The target is a damage-inducible protein from Actinomycetes, or possibly one domain of it. Its site is a β-strand flanked by two helices, and the binder is a nanobody. Every structure and outcome here is a computed prediction, untested by experiment.

Target: MEARELVAALVRRGQTVATAESLTAGLVCATLTEVPGSSAAVRGGLVVYATDLKRTLAGVDADLLAEHGAVHPEVAAQLARGARERCGADWGLGLTGVAGPDPQDGVAPGTVHLAVAGEGVLGARTLRMSGDRGAVRRASVTAALNLLGEQLA

Starting nanobody: QVQLQESGGGLVQAGGSLRLSCAKSGRTDDSLITGWFRQAPGKEREFVAAIITILNKTNYADSVKGRFTILRDKGMNTAYLQMNSLEPEDTAVYYCAASNFLRETGFEPDFWGQGTQVTVSS

The predicted pose of the binder on its target:
């Protein structure tokens, strides 16, 4: 689902979204806010690039981060919940992964965990992509918008 | 688009075993939930088993508990259904199913395979 369509769907439903982004560094939020009228649908977001900021800003569990590192599907889920709660949105999007070129915490470049959180629902995907750092980041933005779009359809 | 392809069906005698496979085509990502449903002739499609990847949790229909096991390939986006102690009542078309969403209402598949026939003779 394109950003324009996603913003329109949220506005029709009277609902809002917020993001918690690591590897994409705010690109999801930036992409959504390019849409005219997006202030009715987008609450904002958190850029939690450093691992400890995932805990302090987004509320990701410290033991989870210590045991599994920052690149894990449950971290993405907790980031999504954190975005929802901290920004006061109906929907939260969480993204963590390895854009590359180097691996992180034993995780290969191109691995990205996505989640969407709402009342009574959790959506999630794990992507294993090839391509350079920019390609992985852009594909992650597209995939995150598509994941929320599947829920709102 | 996510496409699911089952394999491993066939004819087996009662008491025997089969392993079904479910592979994704045209994608390299994981779904949140992967599972199996079946449909016997003249009956409604019914749940068999599911695995919730993020929780590493499995669920089974009562009729298959202790006999069937859902498994995941480590590092690959492939699911298996190991079916042991098969009975004639297990005869059905078996469908792989998946969803990116876990809801309070449970597993509601968004994606379906084409199905594979399992026939258990007495």
């Amino acid at each position: 689902m394109e950003a324009r369509e996603l913003v329109a769907a949220l506005v029709r439903r009277g609902q809002t979204v917020a993001t918690a982004e690591s590897l994409t560094a705010g690109l999801v939020c930036a992409t959504l806010t390019e849409v005219p009228g997006s202030s009715a649908a987008v609450r904002g977001g958190l850029v939690v690039y450093a691992t400890d900021l995932k805990r302090t800003l987004a509320g990701v569990d410290a033991d989870l981060l210590a045991e599994h590192g920052a690149v894990h599907p449950e971290v993405a889920a907790q980031l999504a919940r954190g975005a929802r709660e901290r920004c006061g949105a109906d929907w939260g999007l969480g993204l963590t992964g390895v854009a590359g070129p180097d691996p992180q915490d034993g995780v290969a470049p191109g691995t990205v965990h996505l989640a969407v959180a709402g009342e009574g629902v959790l959506g999630a995907r794990t992507l294993r992509m090839s391509g350079d750092r920019g390609a992985v980041r852009r594909a992650s933005v597209t995939a995150a918008l598509n994941l929320l779009g599947e829920q709102l359809a | 688009q996510v496409q699911l392809q089952e394999s491993g069906g066939g004819l087996v005698q009662a008491g025997g075993s089969l392993r079904l496979s479910c592979a994704k085509s045209g994608r390299t990502d994981d779904s949140l939930i992967t599972g199996w449903f079946r449909q016997a002739p003249g009956k409604e499609r019914e749940f068999v088993a599911a695995i919730i990847t993020i929780l590493n949790k499995t669920n089974y229909a009562d009729s298959v508990k202790g006999r069937f096991t859902i498994l995941r390939d480590k590092g690959m986006n492939t699911a298996y259904l190991q079916m042991n102690s098969l009975e004639p009542e297990d005869t059905a078309v078996y469908y792989c199913a998946a969803s990116n969403f876990l809801r309070e209402t449970g597993f509601e598949p968004d994606f379906w395979g084409q199905g594979t026939q399992v026939t258990v003779s007495s």

Residues are numbered sequentially along each chain, without an antibody numbering scheme. Each variant is built from and compared with the reference, the best design so far, which at first is the starting nanobody.

## N100G/L102P/R103K

In the binder's CDR3, N100 and L102 make backbone hydrogen bonds to target A124 and L122. N100 also meets target R125, L147 and E150, while R103 lies against target V121 and hydrogen-bonds to Q151. With N100G/L102P/R103K, is binding tightened or loosened?

Greatly loosened, the prediction says, and no reliable pose emerges. Proline lacks a backbone NH and glycine adds flexibility, so strand pairing may suffer, though no single mutation can be blamed.

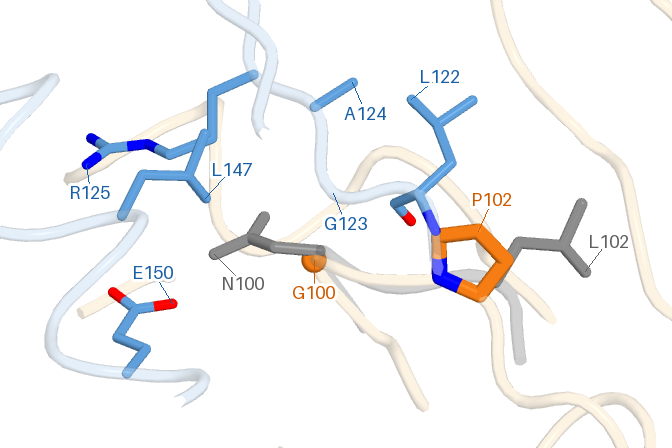
N100G and L102P are overlaid on the earlier pose near target L122 to R125, with old side chains gray, new ones orange and target residues blue. Dashes in these pictures mark polar contacts in a single prediction; the text counts only contacts that most of the models share.

## L32D

The binder's L32, in CDR1, rests on target A124. Could L32D cost the binder some of its grip?

Yes, the predicted grip loosens drastically, and the binder has no clear placement. Aspartate probably pays heavily for shedding water against a nonpolar patch.

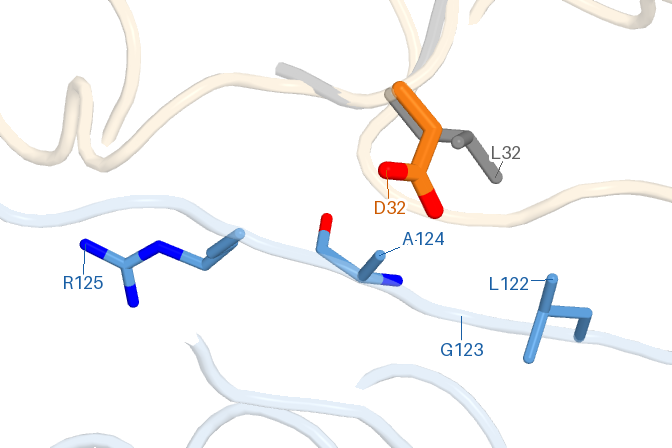
L32D is overlaid on the earlier pose beside target L122 to R125.

## D29G/S31W/F101K

In CDR1, D29 forms a salt bridge with target R125 and touches L127, while S31 grazes target A124. CDR3's F101 nestles among target V116, V121, G123, L147, E150 and Q151. How does D29G/S31W/F101K look for binding?

Very poor: predicted binding deteriorates sharply, leaving no dependable pose. Lysine in phenylalanine's largely nonpolar pocket is a plausible cause, but the lost salt bridge or bulky tryptophan could contribute.

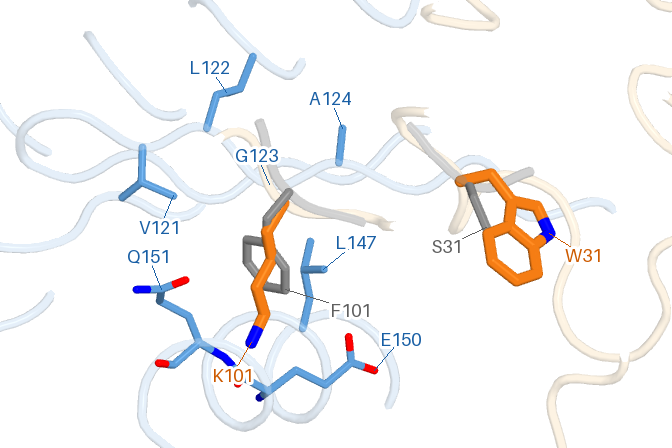
F101K and S31W are overlaid on the earlier pose near target V121, A124 and L147.

## I54P/N100W/R103K

CDR2's I54 leans on target P73 and E74, N100 pairs with target A124 beside R125, and R103 reaches target V121 and Q151. Is I54P/N100W/R103K an improvement over the reference for binding?

No, it is a large predicted step backward, with the binder's position uncertain. Tryptophan may crowd the strand, or proline may distort CDR2; the effects cannot be separated.

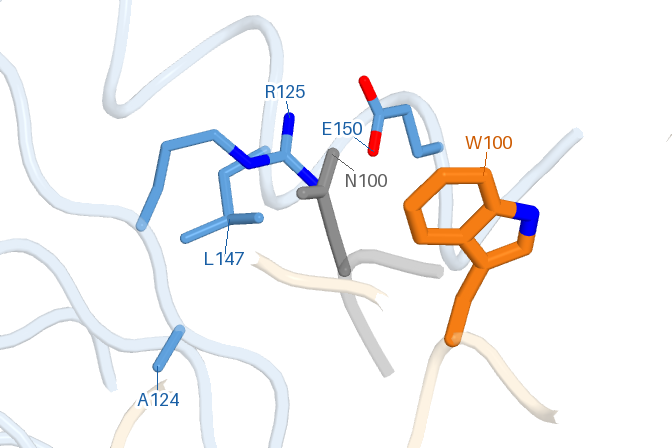
N100W is shown with target A124, R125, L147 and E150.

## D29E/D30Q/R103Q

The binder's D29 and D30 form salt bridges with target R125 and R128 respectively, and D30 also bonds to the backbone of target T126. R103 contacts target V121 and Q151. Does D29E/D30Q/R103Q tighten or loosen binding?

It loosens it, by the look of the prediction. E29 only brushes target T126, Q30 has no lasting contact, and Q103 merely skims target G120. Weakening the hold of both loops at once probably explains the loss.

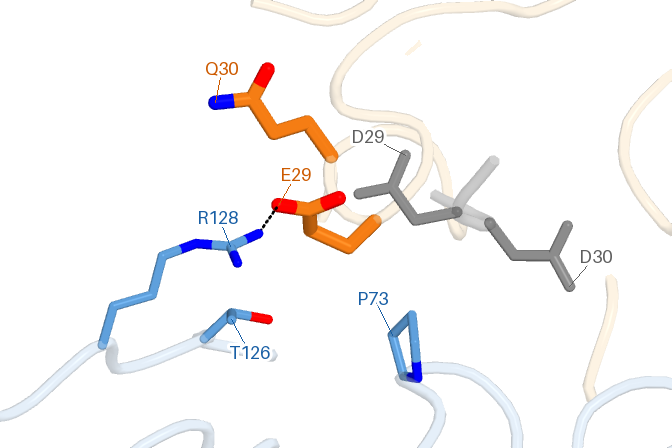
D29E and D30Q appear near target P73, T126 and R128, with the old binder overlaid on the new pose.

## R103Y

The binder's R103 covers target V121 and hydrogen-bonds to Q151. Could R103Y cost some grip?

No, the predicted grip tightens, and this variant becomes the reference. Y103 keeps both contacts, although binder N100 loses touch with target L147 and E150. The contacts alone do not explain the gain; perhaps a rigid ring suits the valine better than a flexible, charged chain does.

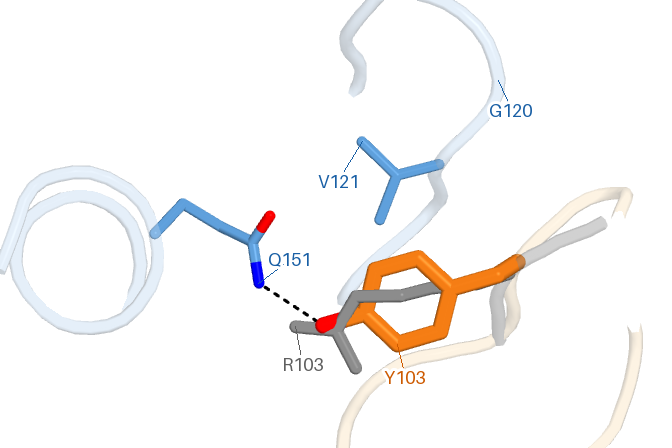
R103Y is shown beside target G120, V121 and Q151.

## F101I

The binder's F101 sits between target V121 and G123 on the strand and L147, E150 and Q151 on a helix. What does F101I do for binding?

Predicted binding deteriorates severely, and no trustworthy pose remains. Isoleucine is also hydrophobic, so this pocket seems to need the reach or flat shape of the ring as well.

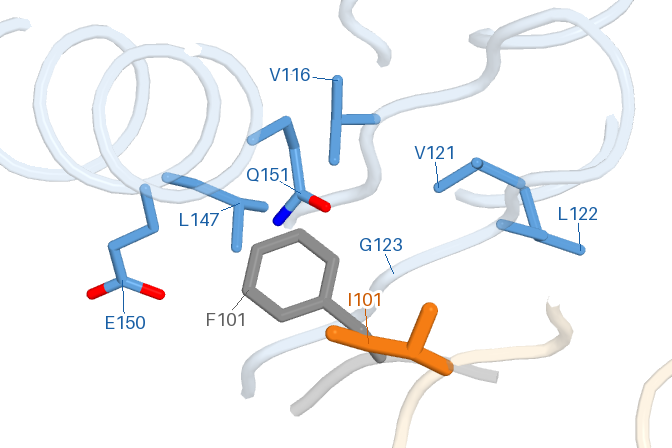
F101I is shown among target V116, V121, G123, L147, E150 and Q151.

## T28D/D30H/N100D

The binder's T28 hydrogen-bonds with target R128, and D30 bonds to target T126 and forms a salt bridge with R128. N100 pairs with target A124 and lies against R125. Does T28D/D30H/N100D improve on the reference?

Yes, it is a predicted improvement, and all three mutations are carried forward. D28 rests against target R128, H30 makes no persistent contact, and D100 keeps its backbone bond while gaining a salt bridge to target R125. That charge pair may drive the gain, but this variant does not isolate it.

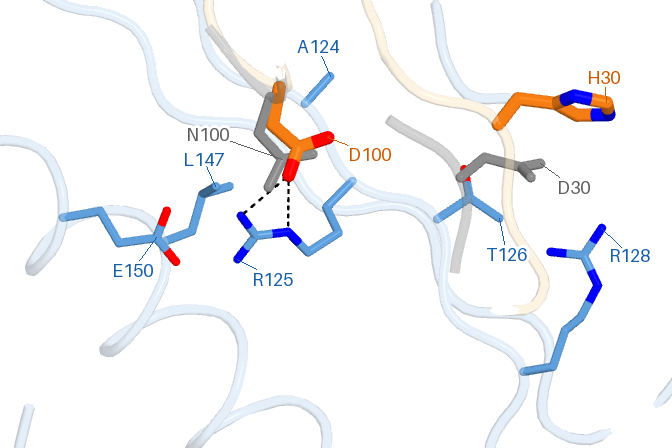
N100D and D30H are shown with target A124, R125, T126 and R128.

## D100I

The binder's D100 holds target A124 through its backbone and R125 through its charge. With D100I, is binding tightened or loosened?

Loosened, according to the model. I100 retains the backbone bond and still touches target R125, but cannot form a salt bridge. This lone mutation supports the idea that negative charge is useful here.

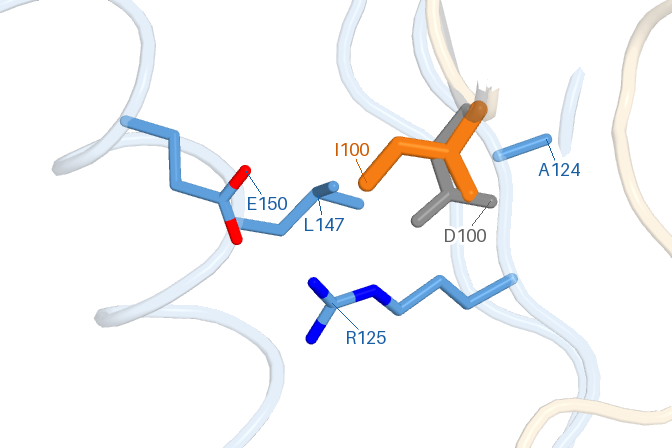
D100I is shown beside target A124, R125, L147 and E150.

## D29L

In the current reference, the binder's D29 just rests against target T126. Could D29L weaken the grip?

No, the predicted grip stays about as before, and D29 is kept. L29 gains a backbone hydrogen bond to target T126 and spreads over L127 and R128. The added contacts bring no evident benefit, but the result suggests that this position can now do without its charge.

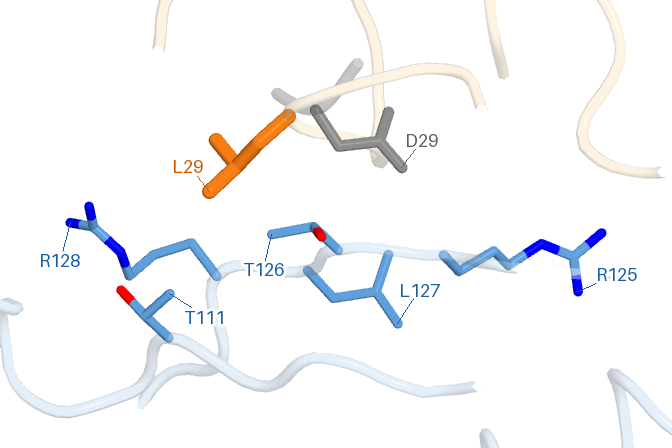
D29L is shown along target R125, T126, L127 and R128.

## I54T/L55Y/L102M

In CDR2, I54 touches target P73 and L55 grazes target E74, while CDR3's L102 bonds to the backbone of target L122. How does I54T/L55Y/L102M look for binding?

Poor; predicted binding deteriorates. T54 meets target P73 and E74, Y55 lies against E74, and M102 keeps the backbone bond. These contacts do not account for the decline, though threonine may offer the proline less nonpolar surface.

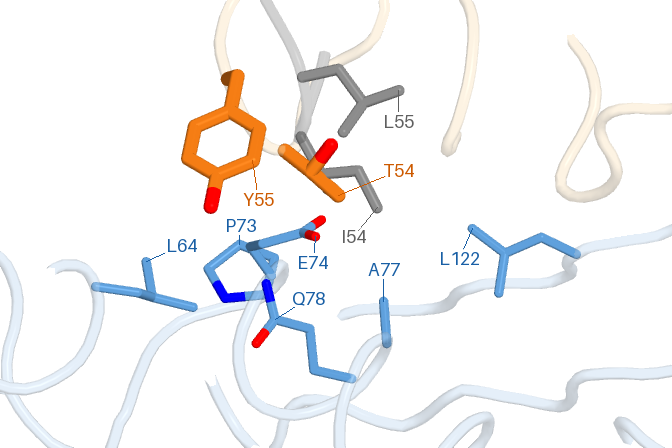
I54T and L55Y are shown near target P73, E74 and A77.

## L32M

The binder's L32 now covers target L122, G123 and A124. Is L32M an improvement over the reference?

No, it is predicted to be roughly on par, and leucine stays. M32 touches target L122 and A124 but not G123, while binder D28 gains a salt bridge to target R128. Set beside L32D, this suggests that the patch needs a nonpolar side chain, with some freedom in shape.

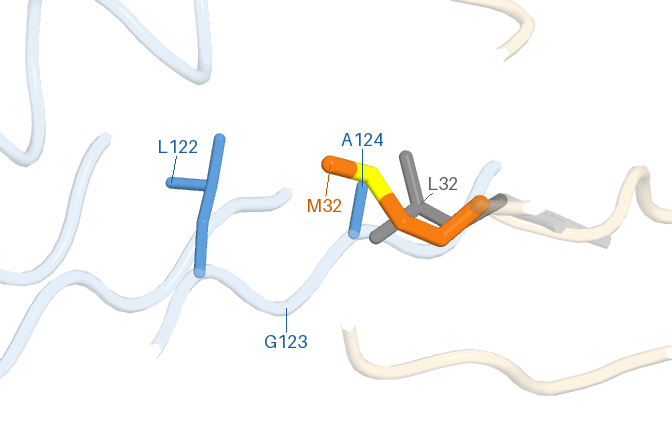
L32M is shown against target L122, G123 and A124.

## I54K

The binder's I54 lies against target P73, near E74. Does I54K tighten or loosen binding?

It loosens it greatly in the prediction, and the binder finds no convincing position. Despite the nearby glutamate, a long, charged side chain is apparently a poor substitute for compact nonpolar contact with the proline.

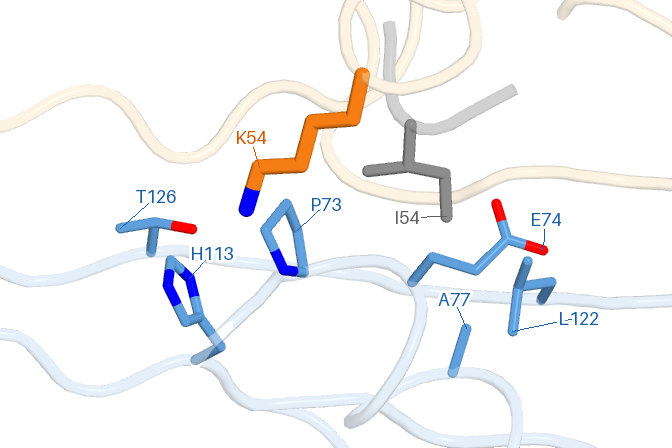
I54K is overlaid on the earlier pose near target P73, E74 and A77.

## D29Q/F101K/Y103N

The binder's D29 touches target T126, F101 fills the pocket between target V121 and L147, and Y103 contacts target V121 and Q151. Could D29Q/F101K/Y103N cost the binder some grip?

Yes, the predicted grip loosens dramatically, with no credible pose. Both aromatic rings around target V121 are gone, a likelier cause than the change at position 29, which tolerates leucine.

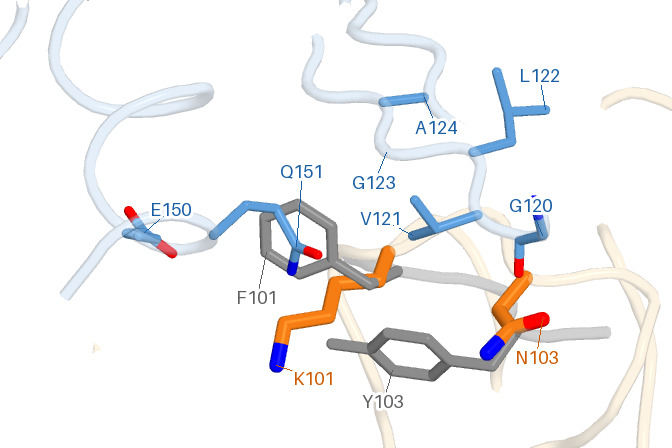
F101K and Y103N are overlaid on the earlier pose near target V121, G123 and Q151.

## L32M/D100Q/Y103D

The binder's L32 covers target L122 to A124, D100 engages target A124 and R125, and Y103 meets target V121 and Q151. How does binding fare with L32M/D100Q/Y103D?

Very poorly in the model, which cannot place the binder reliably. L32M alone is about neutral, so suspicion falls on the other two mutations. Glutamine gives up the charge facing target R125, and aspartate brings a charge next to nonpolar V121.

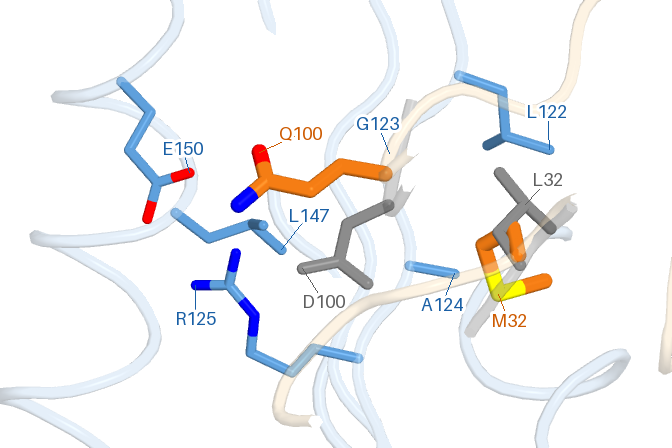
L32M and D100Q are overlaid on the earlier pose along target L122 to R125.

## D28E/D100S/L102R

The binder's D28 rests against target R128, D100 bonds to target A124 and R125, and L102 pairs with the backbone of target L122. Is D28E/D100S/L102R an improvement over the reference?

No, it is a major predicted setback, and the pose is unresolved. Serine cannot keep the salt bridge, and arginine adds a bulky charge at the paired strand, but their shares of the loss are unknown.

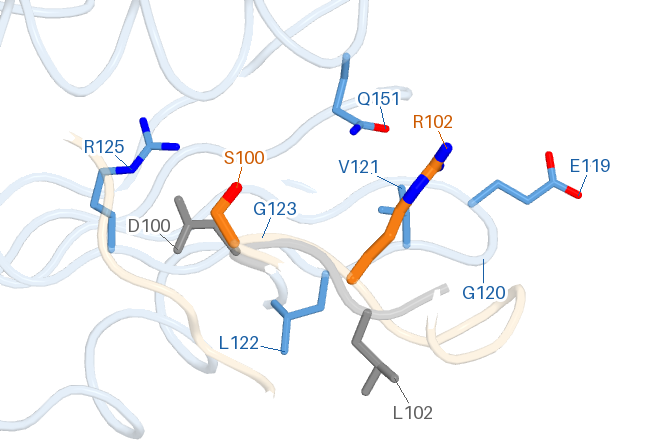
L102R and D100S are overlaid on the earlier pose near target V121, L122 and R125.

## What this target wants

The best design overall carries T28D/D30H/N100D/R103Y. It is predicted to bind far better than the starting nanobody, with moderate confidence in the modelled interface.

Final nanobody: QVQLQESGGGLVQAGGSLRLSCAKSGRDDHSLITGWFRQAPGKEREFVAAIITILNKTNYADSVKGRFTILRDKGMNTAYLQMNSLEPEDTAVYYCAASDFLYETGFEPDFWGQGTQVTVSS

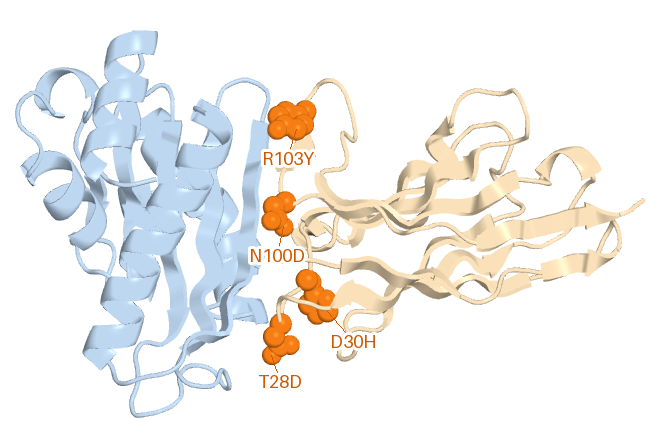
The whole final complex shows the target in pale blue, the binder in pale orange and the side chains that differ from the start as orange spheres.

The predictions favor a CDR3 that runs along the target's strand, with binder positions 100, 102 and 104 making backbone hydrogen bonds to target A124, L122 and G120. They favor aspartate at 100 opposite target R125, phenylalanine at 101 between strand and helix, and tyrosine at 103 against target V121 and Q151.

Supporting this core, they favor binder leucine or methionine at 32 over target L122 and A124, and isoleucine at 54 against target P73. Position 29 accepts aspartate or leucine, while the individual value of D28 and H30 is unknown.

The clearest things to avoid are aspartate at 32, lysine at 54, and isoleucine in place of the ring at 101 or the charge at 100. Proline at 102 and lysine at 101 also look unfavorable, though they appear only alongside other mutations. Extra contacts alone do not ensure better predicted binding.